Target: the DUF2789 domain-containing protein from BD1-7 clade bacterium, MYMAPITVETLFMQLGLPHSETDIARFIESHRLMKTEHLANAPFWSDAQRAFIRDAWQEDADWVQVIDELDAHLHG
Starting binder, a nanobody: DVQLVESGGGLVQPGGSLRLSCAASESTFSRSIMAWYRQGPGEQRELVAVIFSRGGPGYADSVKGRFTISRDNAKNMVYLLMSNLRPEDTAVYYCNRIAGGPWGQGTQVTVSS

Modelled complex:
């Protein structure tokens, strides 16, 4: 695995999504989670994307921080 | 509640510069993705620049190379340095957290000869 910085940008790159800072900002503005819904279970991911997020969140402390930050933004 | 106070706007000539400031009162500021938006007459508010808590800043194509966003987490401040201003940059400028709550009053920037 390439040792790139773990950031929201690299998360979006791993998910196969547009991953510029403005692309990510626009994604966050257009996708909202219900208060009881965690990002790892969100309906707008493909099955492959959701699996990556769950595995990364469970297995890597650096990914946990990035995923939790994104989750907080999507909750508003 | 979160309060956002924009300042630093004004009237400038084309080619001029301004530095906008945004004071935020949110306790989670240092972890927030912060942004500047602008709204011209009769237009929708558009994203101008974004700055992540970790990672680089991002800019709309229309301002890339002319505007610089920065943040000071110790002071809960976000800045937008605007250089080489053009008449089409005329707008009310707002700061907010991405997907954030209520908007502030904004600060008017007018670029006119």
């Amino acid at each position: 695995m390439y040792m790139a910085p773990i950031t929201v940008e690299t998360l979006f790159m791993q998910l196969g999504l547009p991953h510029s800072e403005t692309d990510i900002a626009r994604f966050i503005e257009s996708h909202r989670l219900m208060k009881t819904e965690h990002l790892a279970n969100a309906p707008f991911w493909s099955d492959a994307q959701r699996a990556f997020i769950r595995d990364a969140w469970q297995e890597d402390a650096d990914w946990v921080q990035v995923i939790d930050e994104l989750d907080a933004h999507l909750h508003g | 509640d979160v309060q956002l106070v924009e300042s630093g706007g004004g009237l400038v000539q084309p080619g001029g510069s301004l530095r906008l400031s945004c004071a935020a009162s949110e306790s989670t500021f240092s972890r927030s993705i912060m942004a500047w938006y602008r709204q011209g007459p009769g237009e929708q508010r558009e994203l101008v620049a974004v700055i992540f808590s970790r990672g680089g800043p991002g800019y709309a194509d229309s301002v890339k190379g002319r505007f610089t966003i920065s943040r000071d987490n110790a002071k809960n401040m976000v800045y937008l340095l605007m250089s080489n201003l053009r008449p089409e940059d005329t707008a009310v400028y707002y700061c907010n957290r991405i997907a954030g709550g209520p908007w502030g009053q904004g600060t008017q920037v007018t670029v006119s000869s």

Every structure and every verdict on binding below was computed, and none was measured at the bench. Residues are numbered sequentially along each chain as shown, and each mutant was built on the best design so far.

## Mutant 1: G56→R

The change was G56→R, in CDR2 of the binder. Glycine has no side chain, and G56 only grazed the target's E21. Arginine is long and positively charged, and E21 is negative, so a new salt bridge was conceivable.

With G56→R, the association of this binder with the target was predicted to deteriorate, and by a large margin. No trustworthy placement of R56 came out of the prediction, so the contacts don't explain the loss. The starting design remained the best design so far.

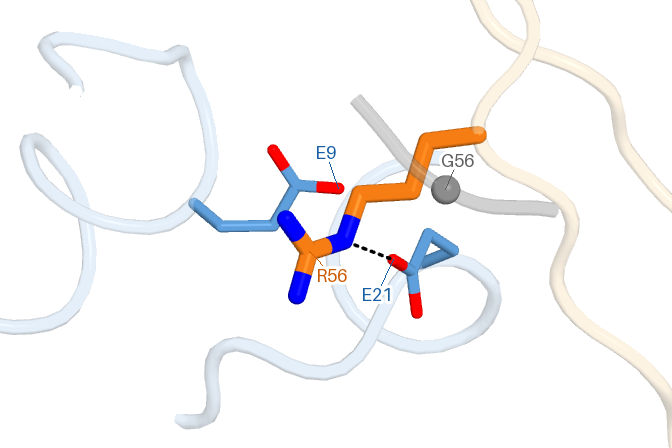
Close-up of G56→R, with the old side chain in gray, the new one in orange and the target's E9 and E21 in blue. Dashes in these pictures mark polar contacts in a single prediction; the text counts only contacts that most of the models share.

## Mutant 2: I33→Y

Let's talk about I33→Y, in CDR1. I33 packed against the target's H73, and its backbone hydrogen-bonded to the same residue. The change swapped a greasy, branched side chain for a larger aromatic one with a hydroxyl group.

It was predicted to help binding to the target, and the effect was large. Y33 kept the backbone hydrogen bond to H73 and packed on I28, E69 and H73 of the target. Nearby, the binder's R31 now packed on E69, while V50 lost its packing on T22. The likely reason is size: the larger aromatic side chain covered more of the target. Y33 was carried forward.

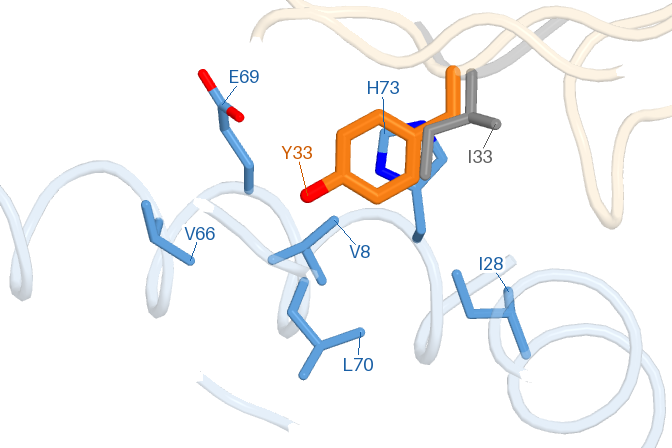
Close-up of I33→Y, with the target's V8, I28, V66, E69, L70 and H73.

## Mutant 3: R31→K + Y33→A + G56→N

Two of these changes fell in CDR1 and one in CDR2. R31 packed on the target's E69 and formed a salt bridge with it. Y33 packed on I28, E69 and H73, with its backbone hydrogen bond to H73. G56 lay at the edge of E9 and E21. Lysine kept the positive charge at 31, alanine removed the aromatic ring at 33, and asparagine added a polar side chain at 56.

R31→K + Y33→A + G56→N was, by prediction, likely a setback, and a severe one. None of the new residues could be placed reliably against the target. Losing the ring at 33 may have contributed, but the changes came together and can't be separated. The best design so far kept R31, Y33 and G56.

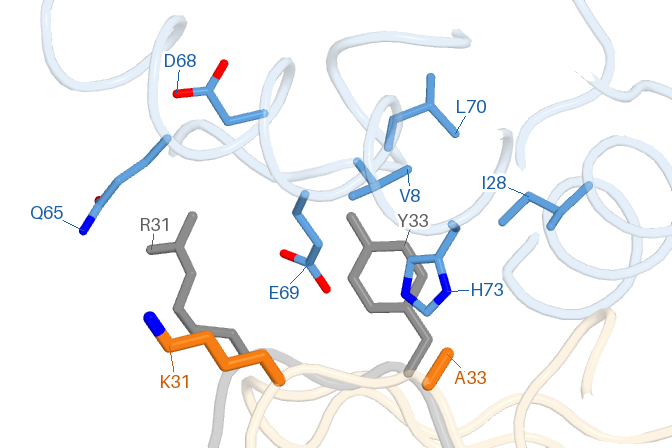
Close-up of Y33→A and R31→K, with the target's V8, I28, Q65, D68, E69, L70 and H73.

## Mutant 4: F52→L + G58→H + A99→T

F52, in CDR2, packed on V8, E9, E21 and I24 of the target. G58, also in CDR2, sat close to E21 and T22 without packing on them. A99, in CDR3, brushed past I28, E29, R32, H73 and G76. The mutant put a smaller greasy residue at 52 and bulkier, more polar ones at 58 and 99.

Against the target, the F52→L + G58→H + A99→T variant was predicted to perform far worse than the running best. The predicted interface was too uncertain to give usable contacts. Added bulk at 58 or 99 may have been poorly tolerated, but this mutant can't say which change did the harm. The best design so far was unchanged.

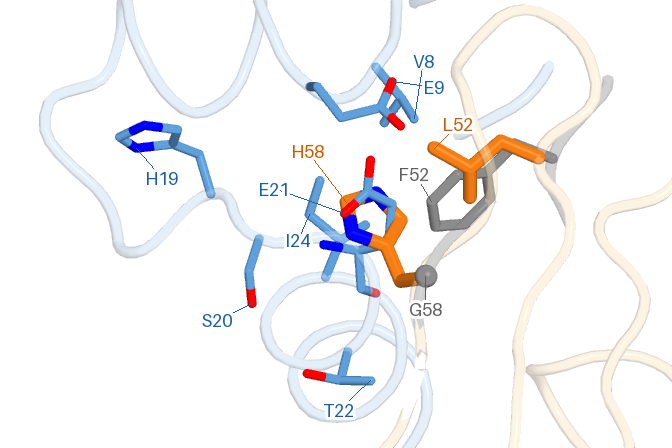
Close-up of F52→L and G58→H, the variant laid onto the earlier design's pose, with the target's V8, E9, H19, S20, E21, T22 and I24.

## Mutant 5: R31→I + Y33→L + Y59→L

This mutant made three binder positions greasy. R31 held its salt bridge to the target's E69, and Y33 packed on I28, E69 and H73. Y59, in CDR2, made only slight contact with T22.

In the R31→I + Y33→L + Y59→L variant, recognition of the target was predicted to be much poorer. No dependable contacts remained at the changed positions. Isoleucine can't form a salt bridge with E69, and leucine lacks tyrosine's aromatic ring, so either loss may have mattered. Neither was tested alone here. All three original residues stayed.

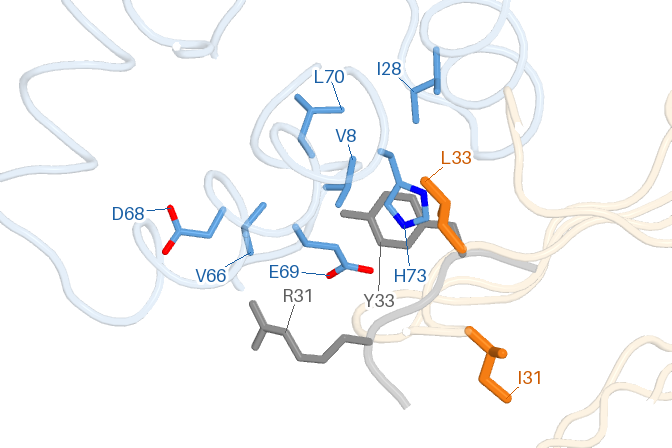
Close-up of Y33→L and R31→I, with the target's V8, I28, V66, D68, E69, L70 and H73.

## Mutant 6: G56→R

The first change was made again, this time with Y33 in place. G56 still did little more than graze the target, now near both E9 and E21.

With G56→R, the association of this binder with the target was again predicted to deteriorate sharply. Y33 had not made the arginine acceptable, and R56 again had no reliable position. Opposite charges alone would have favored this change, so charge matching with the target was evidently not enough. The best design so far kept G56.

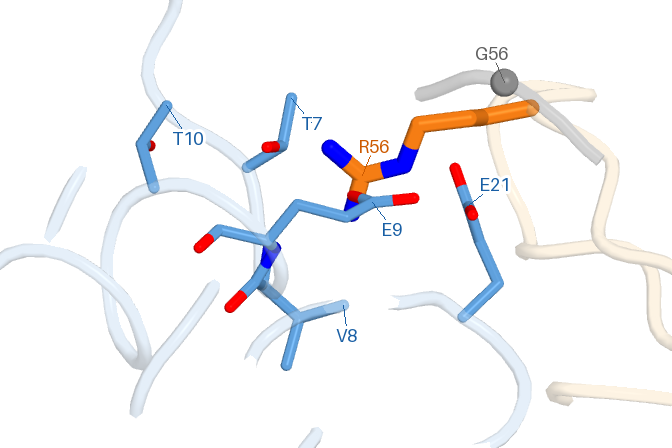
Close-up of G56→R, the variant laid onto the earlier design's pose, with the target's T7, V8, E9, T10 and E21.

## Mutant 7: R54→N + G56→R + A99→G

Let's talk about R54→N + G56→R + A99→G. R54, in CDR2, hydrogen-bonded to the backbone of the target's I6 and to Q65. G56 lay near E9 and E21, and A99 made only light contact in CDR3. So arginine returned at 56, but with a neutral, shorter residue at 54 and the smallest possible residue at 99.

The combination was predicted to help binding to the target. R56 now packed on E21 and formed a salt bridge with it. N54 gave up the hydrogen bonds of R54 and merely skirted T7, while G99 kept the light contacts of A99. Elsewhere, Y33 gained a hydrogen bond to E69, and Y37 packed on E29. Perhaps R54 and R56, both positive, had crowded each other, and N54 relieved that. A99→G came along too, so the point isn't proven. All three changes were carried forward.

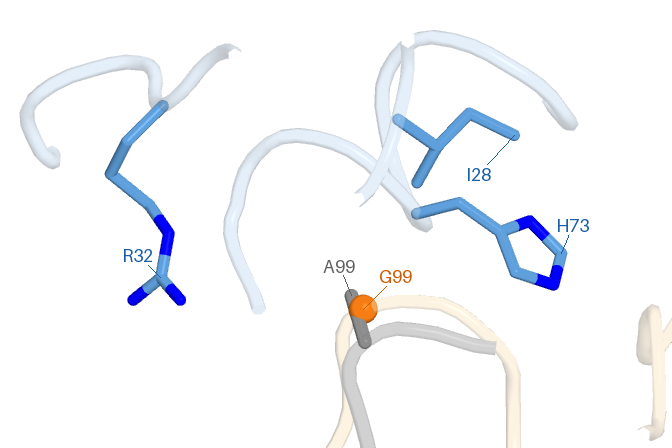
Close-up of A99→G, with the target's I28, R32 and H73.

## Mutant 8: S32→N + V50→I + G99→R

S32, in CDR1, lay near the target's H73 without packing on it. V50, in CDR2, packed on E21, and G99 sat lightly among I28, E29, R32, H73 and G76. Every change made the side chain bigger, most drastically at 99.

S32→N + V50→I + G99→R was, by prediction, likely a major setback. The computed interface lost its reliability, and no new contacts can be read from it. A long arginine in place of glycine may have been too large for position 99, but the other changes share the suspicion. S32, V50 and G99 were kept.

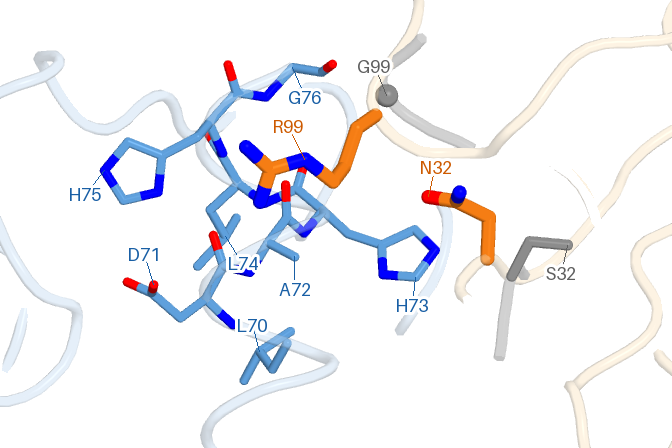
Close-up of G99→R and S32→N, the variant laid onto the earlier design's pose, with the target's L70, D71, A72, H73, L74, H75 and G76.

## Mutant 9: P57→A

P57 sat in CDR2 beside R56, at the margin of the target's E21. Alanine is smaller and lacks proline's ring.

Against the target, the P57→A variant was predicted to perform on par with the running best. A57 stayed just as marginal to E21, although the neighboring R56 no longer packed there. The likely reason is that P57 contributed little contact of its own. The change was not carried forward.

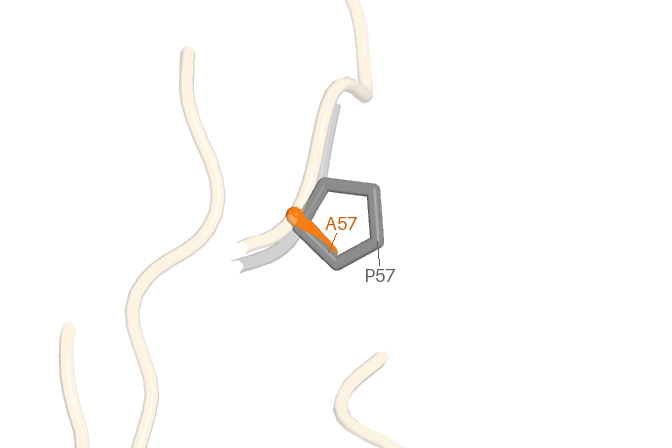
Close-up of P57→A, with no target residue close enough to be drawn.

## Mutant 10: F52→Y

F52 packed on V8, E21 and I24 of the target. Tyrosine kept the aromatic ring and added a hydroxyl group.

In the F52→Y variant, recognition of the target was predicted to be intact, with about the same strength as before. Y52 preserved the packing, and its side chain gained hydrogen bonds to the backbone of E21 and A25. Those extra bonds brought no predicted gain, possibly because burying a polar group has a cost of its own. F52 stayed in the best design so far.

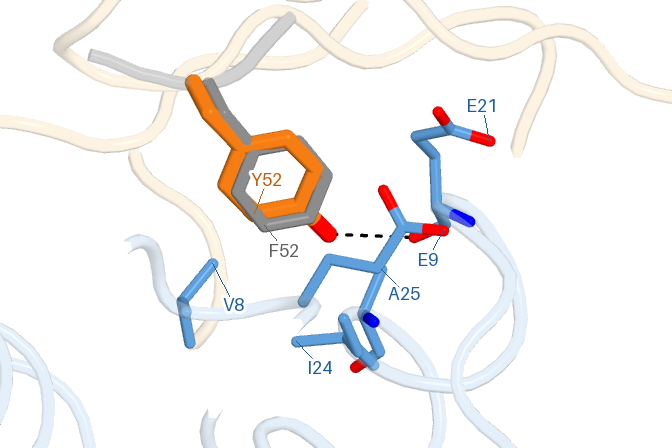
Close-up of F52→Y, with the target's V8, E9, E21, I24 and A25.

## Mutant 11: V50→T

V50 packed on the target's E21 from CDR2. Threonine is close to valine in size and shape, but it replaces a methyl group with a hydroxyl.

With V50→T, the association of this binder with the target was predicted to deteriorate badly. T50 had no reliable contacts. Since the size barely changed, the likely culprit is the added polarity at a spot that seemed to favor a greasy side chain. V50 was kept.

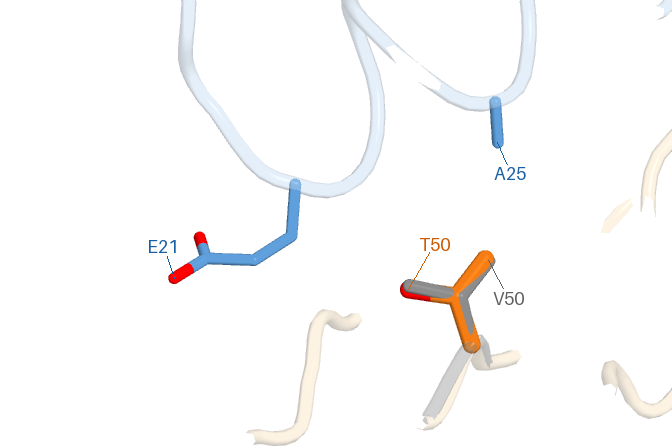
Close-up of V50→T, the variant laid onto the earlier design's pose, with the target's E21 and A25.

## Mutant 12: F52→L + R56→D + Y59→T

Let's talk about F52→L + R56→D + Y59→T, all in CDR2. F52 packed on V8, E21 and I24 of the target. R56 packed on E21 and held a salt bridge with it, while Y59 stayed on the fringe near T22. The most striking change was at 56, where a positive charge became a negative one facing the acidic E9 and E21.

The combination was predicted to help binding to the target. L52 packed on E9 and E21 but no longer on V8 or I24. D56 packed on E9 and E21 despite the like charges, T59 remained peripheral, and V50 regained its packing on T22. These contacts don't clearly explain the gain, and no single change can claim it. All three were carried forward.

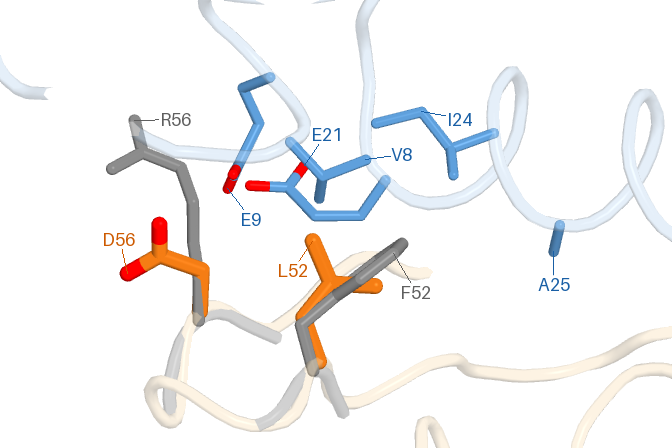
Close-up of F52→L and R56→D, with the target's V8, E9, E21, I24 and A25.

## Mutant 13: G58→T

G58 came near the target's E21 and T22 without packing on either. Threonine added a branched side chain at this position in CDR2.

G58→T was, by prediction, likely a serious setback. No credible contacts were found for T58. The probable reason is size, with too little room for a side chain where glycine had none. G58 was retained.

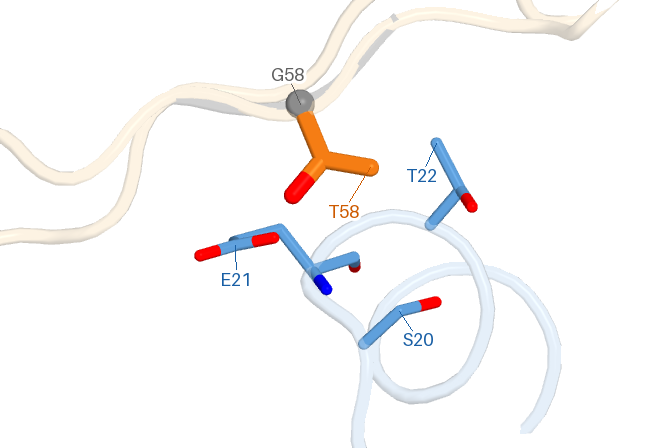
Close-up of G58→T, the variant laid onto the earlier design's pose, with the target's S20, E21 and T22.

## Mutant 14: Y33→W

Y33 packed on V8, I28 and H73 of the target, and its backbone hydrogen-bonded to H73. Tryptophan is larger still, with a two-ring aromatic side chain.

Against the target, the Y33→W variant was predicted to perform better than the running best. W33 packed on V8, I24, I28, E69, L70 and H73, hydrogen-bonded to E69, and kept the backbone hydrogen bond to H73. The likely reason is its broader aromatic surface, which reached more of the target's greasy residues. W33 was carried forward.

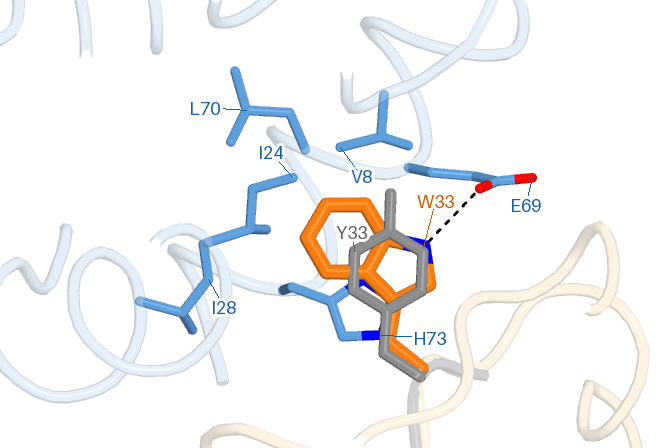
Close-up of Y33→W, with the target's V8, I24, I28, E69, L70 and H73.

## Mutant 15: W33→A + D56→S + T59→Y

W33 had the broad contacts just described. D56 packed on the target's E9, with like charges close by at E9 and E21, and T59 lay near T22. The mutant cut 33 down to alanine, removed the negative charge at 56 and restored tyrosine at 59.

In the W33→A + D56→S + T59→Y variant, recognition of the target was predicted to be far poorer. The new residues had no dependable contacts. Removing so large an aromatic side chain is a plausible cause, though the changes weren't tested separately. W33, D56 and T59 stayed.

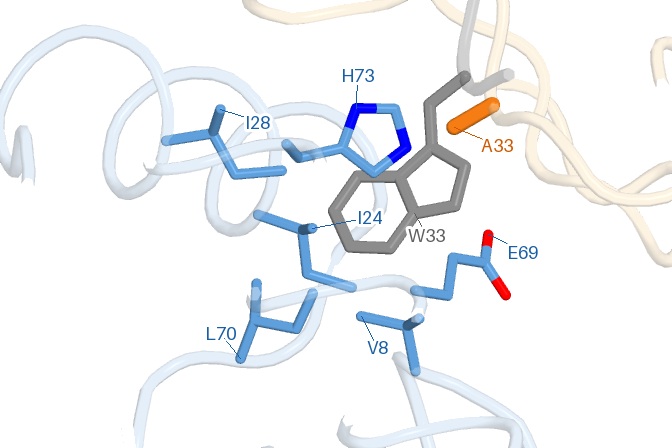
Close-up of W33→A, with the target's V8, I24, I28, E69, L70 and H73.

## Mutant 16: R97→D

R97, in CDR3, packed on the target's H73, and its side chain hydrogen-bonded to the backbone of A72 and G76. Aspartate is shorter and carries the opposite charge.

With R97→D, the association of this binder with the target was predicted to deteriorate. D97 only skimmed H73, and the hydrogen bonds to A72 and G76 were gone. The shorter side chain probably couldn't replace what arginine had reached. R97 was kept.

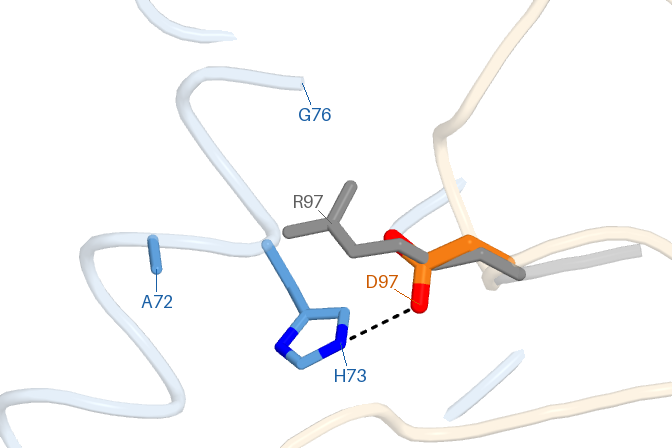
Close-up of R97→D, with the target's A72, H73 and G76.

## Mutant 17: I98→Q

Let's talk about I98→Q, in CDR3. I98 packed on A25 and I28 of the target. Glutamine is similar in length but polar.

It was predicted to hurt binding to the target severely. Q98 could not be placed with any assurance. The likely reason is polarity, since a greasy contact with A25 and I28 suits isoleucine far better than an amide. I98 was kept.

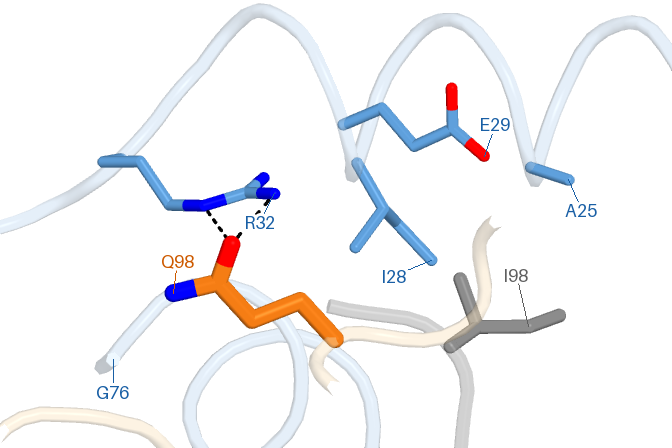
Close-up of I98→Q, with the target's A25, I28, E29, R32 and G76.

## The best design overall

The best design was the Y33→W mutant, predicted to bind far better than the start. Relative to the start, it carried I33→W, F52→L, R54→N, G56→D, Y59→T and A99→G.

Final binder: DVQLVESGGGLVQPGGSLRLSCAASESTFSRSWMAWYRQGPGEQRELVAVILSNGDPGTADSVKGRFTISRDNAKNMVYLLMSNLRPEDTAVYYCNRIGGGPWGQGTQVTVSS

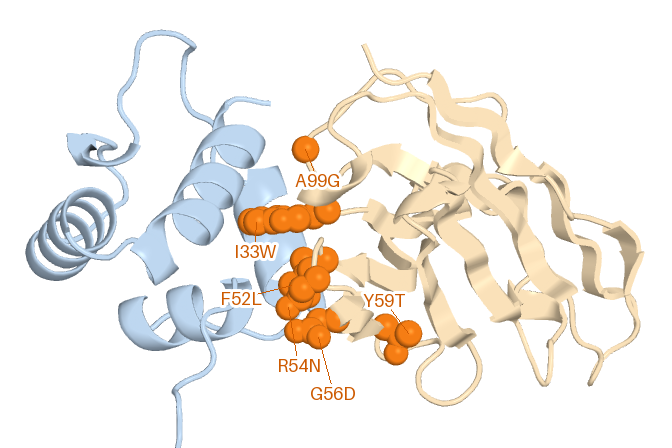
The whole final complex, with the target in pale blue, the binder in pale orange and the side chains that differ from the start as orange spheres.

## What this target wants from a binder

The predictions favor a large aromatic residue at binder position 33, facing the target's V8, I24, I28, L70 and H73, with E69 in reach. Tyrosine improved on isoleucine, and tryptophan on tyrosine. Alanine and leucine appeared there only in failed combinations.

They also favor greasy side chains at 98, against A25 and I28, and at 50, against E21 and T22. A polar swap at either position was predicted to be very costly. Position 52 was more forgiving: phenylalanine and tyrosine scored alike, and leucine was accepted within a successful group.

Arginine suited 97, where it reached the backbone of A72 and G76. Arginine at 31 is a sensible match for the acidic E69, but its replacements were never tested alone.

Glycine was the safe choice at 58, where threonine alone was predicted to do great harm. Position 99 probably wants a small residue too, though larger ones were tried only in groups. Position 57 tolerated alanine.

Position 56 depended on its surroundings. Arginine failed there beside R54 but was accepted alongside N54 and G99, and aspartate was later accepted in another group. That is no reason to seek negative charge near E9 and E21. The broader advice is to avoid polar swaps in the greasy contacts, bulk at tight glycines, and trust in charge matching alone.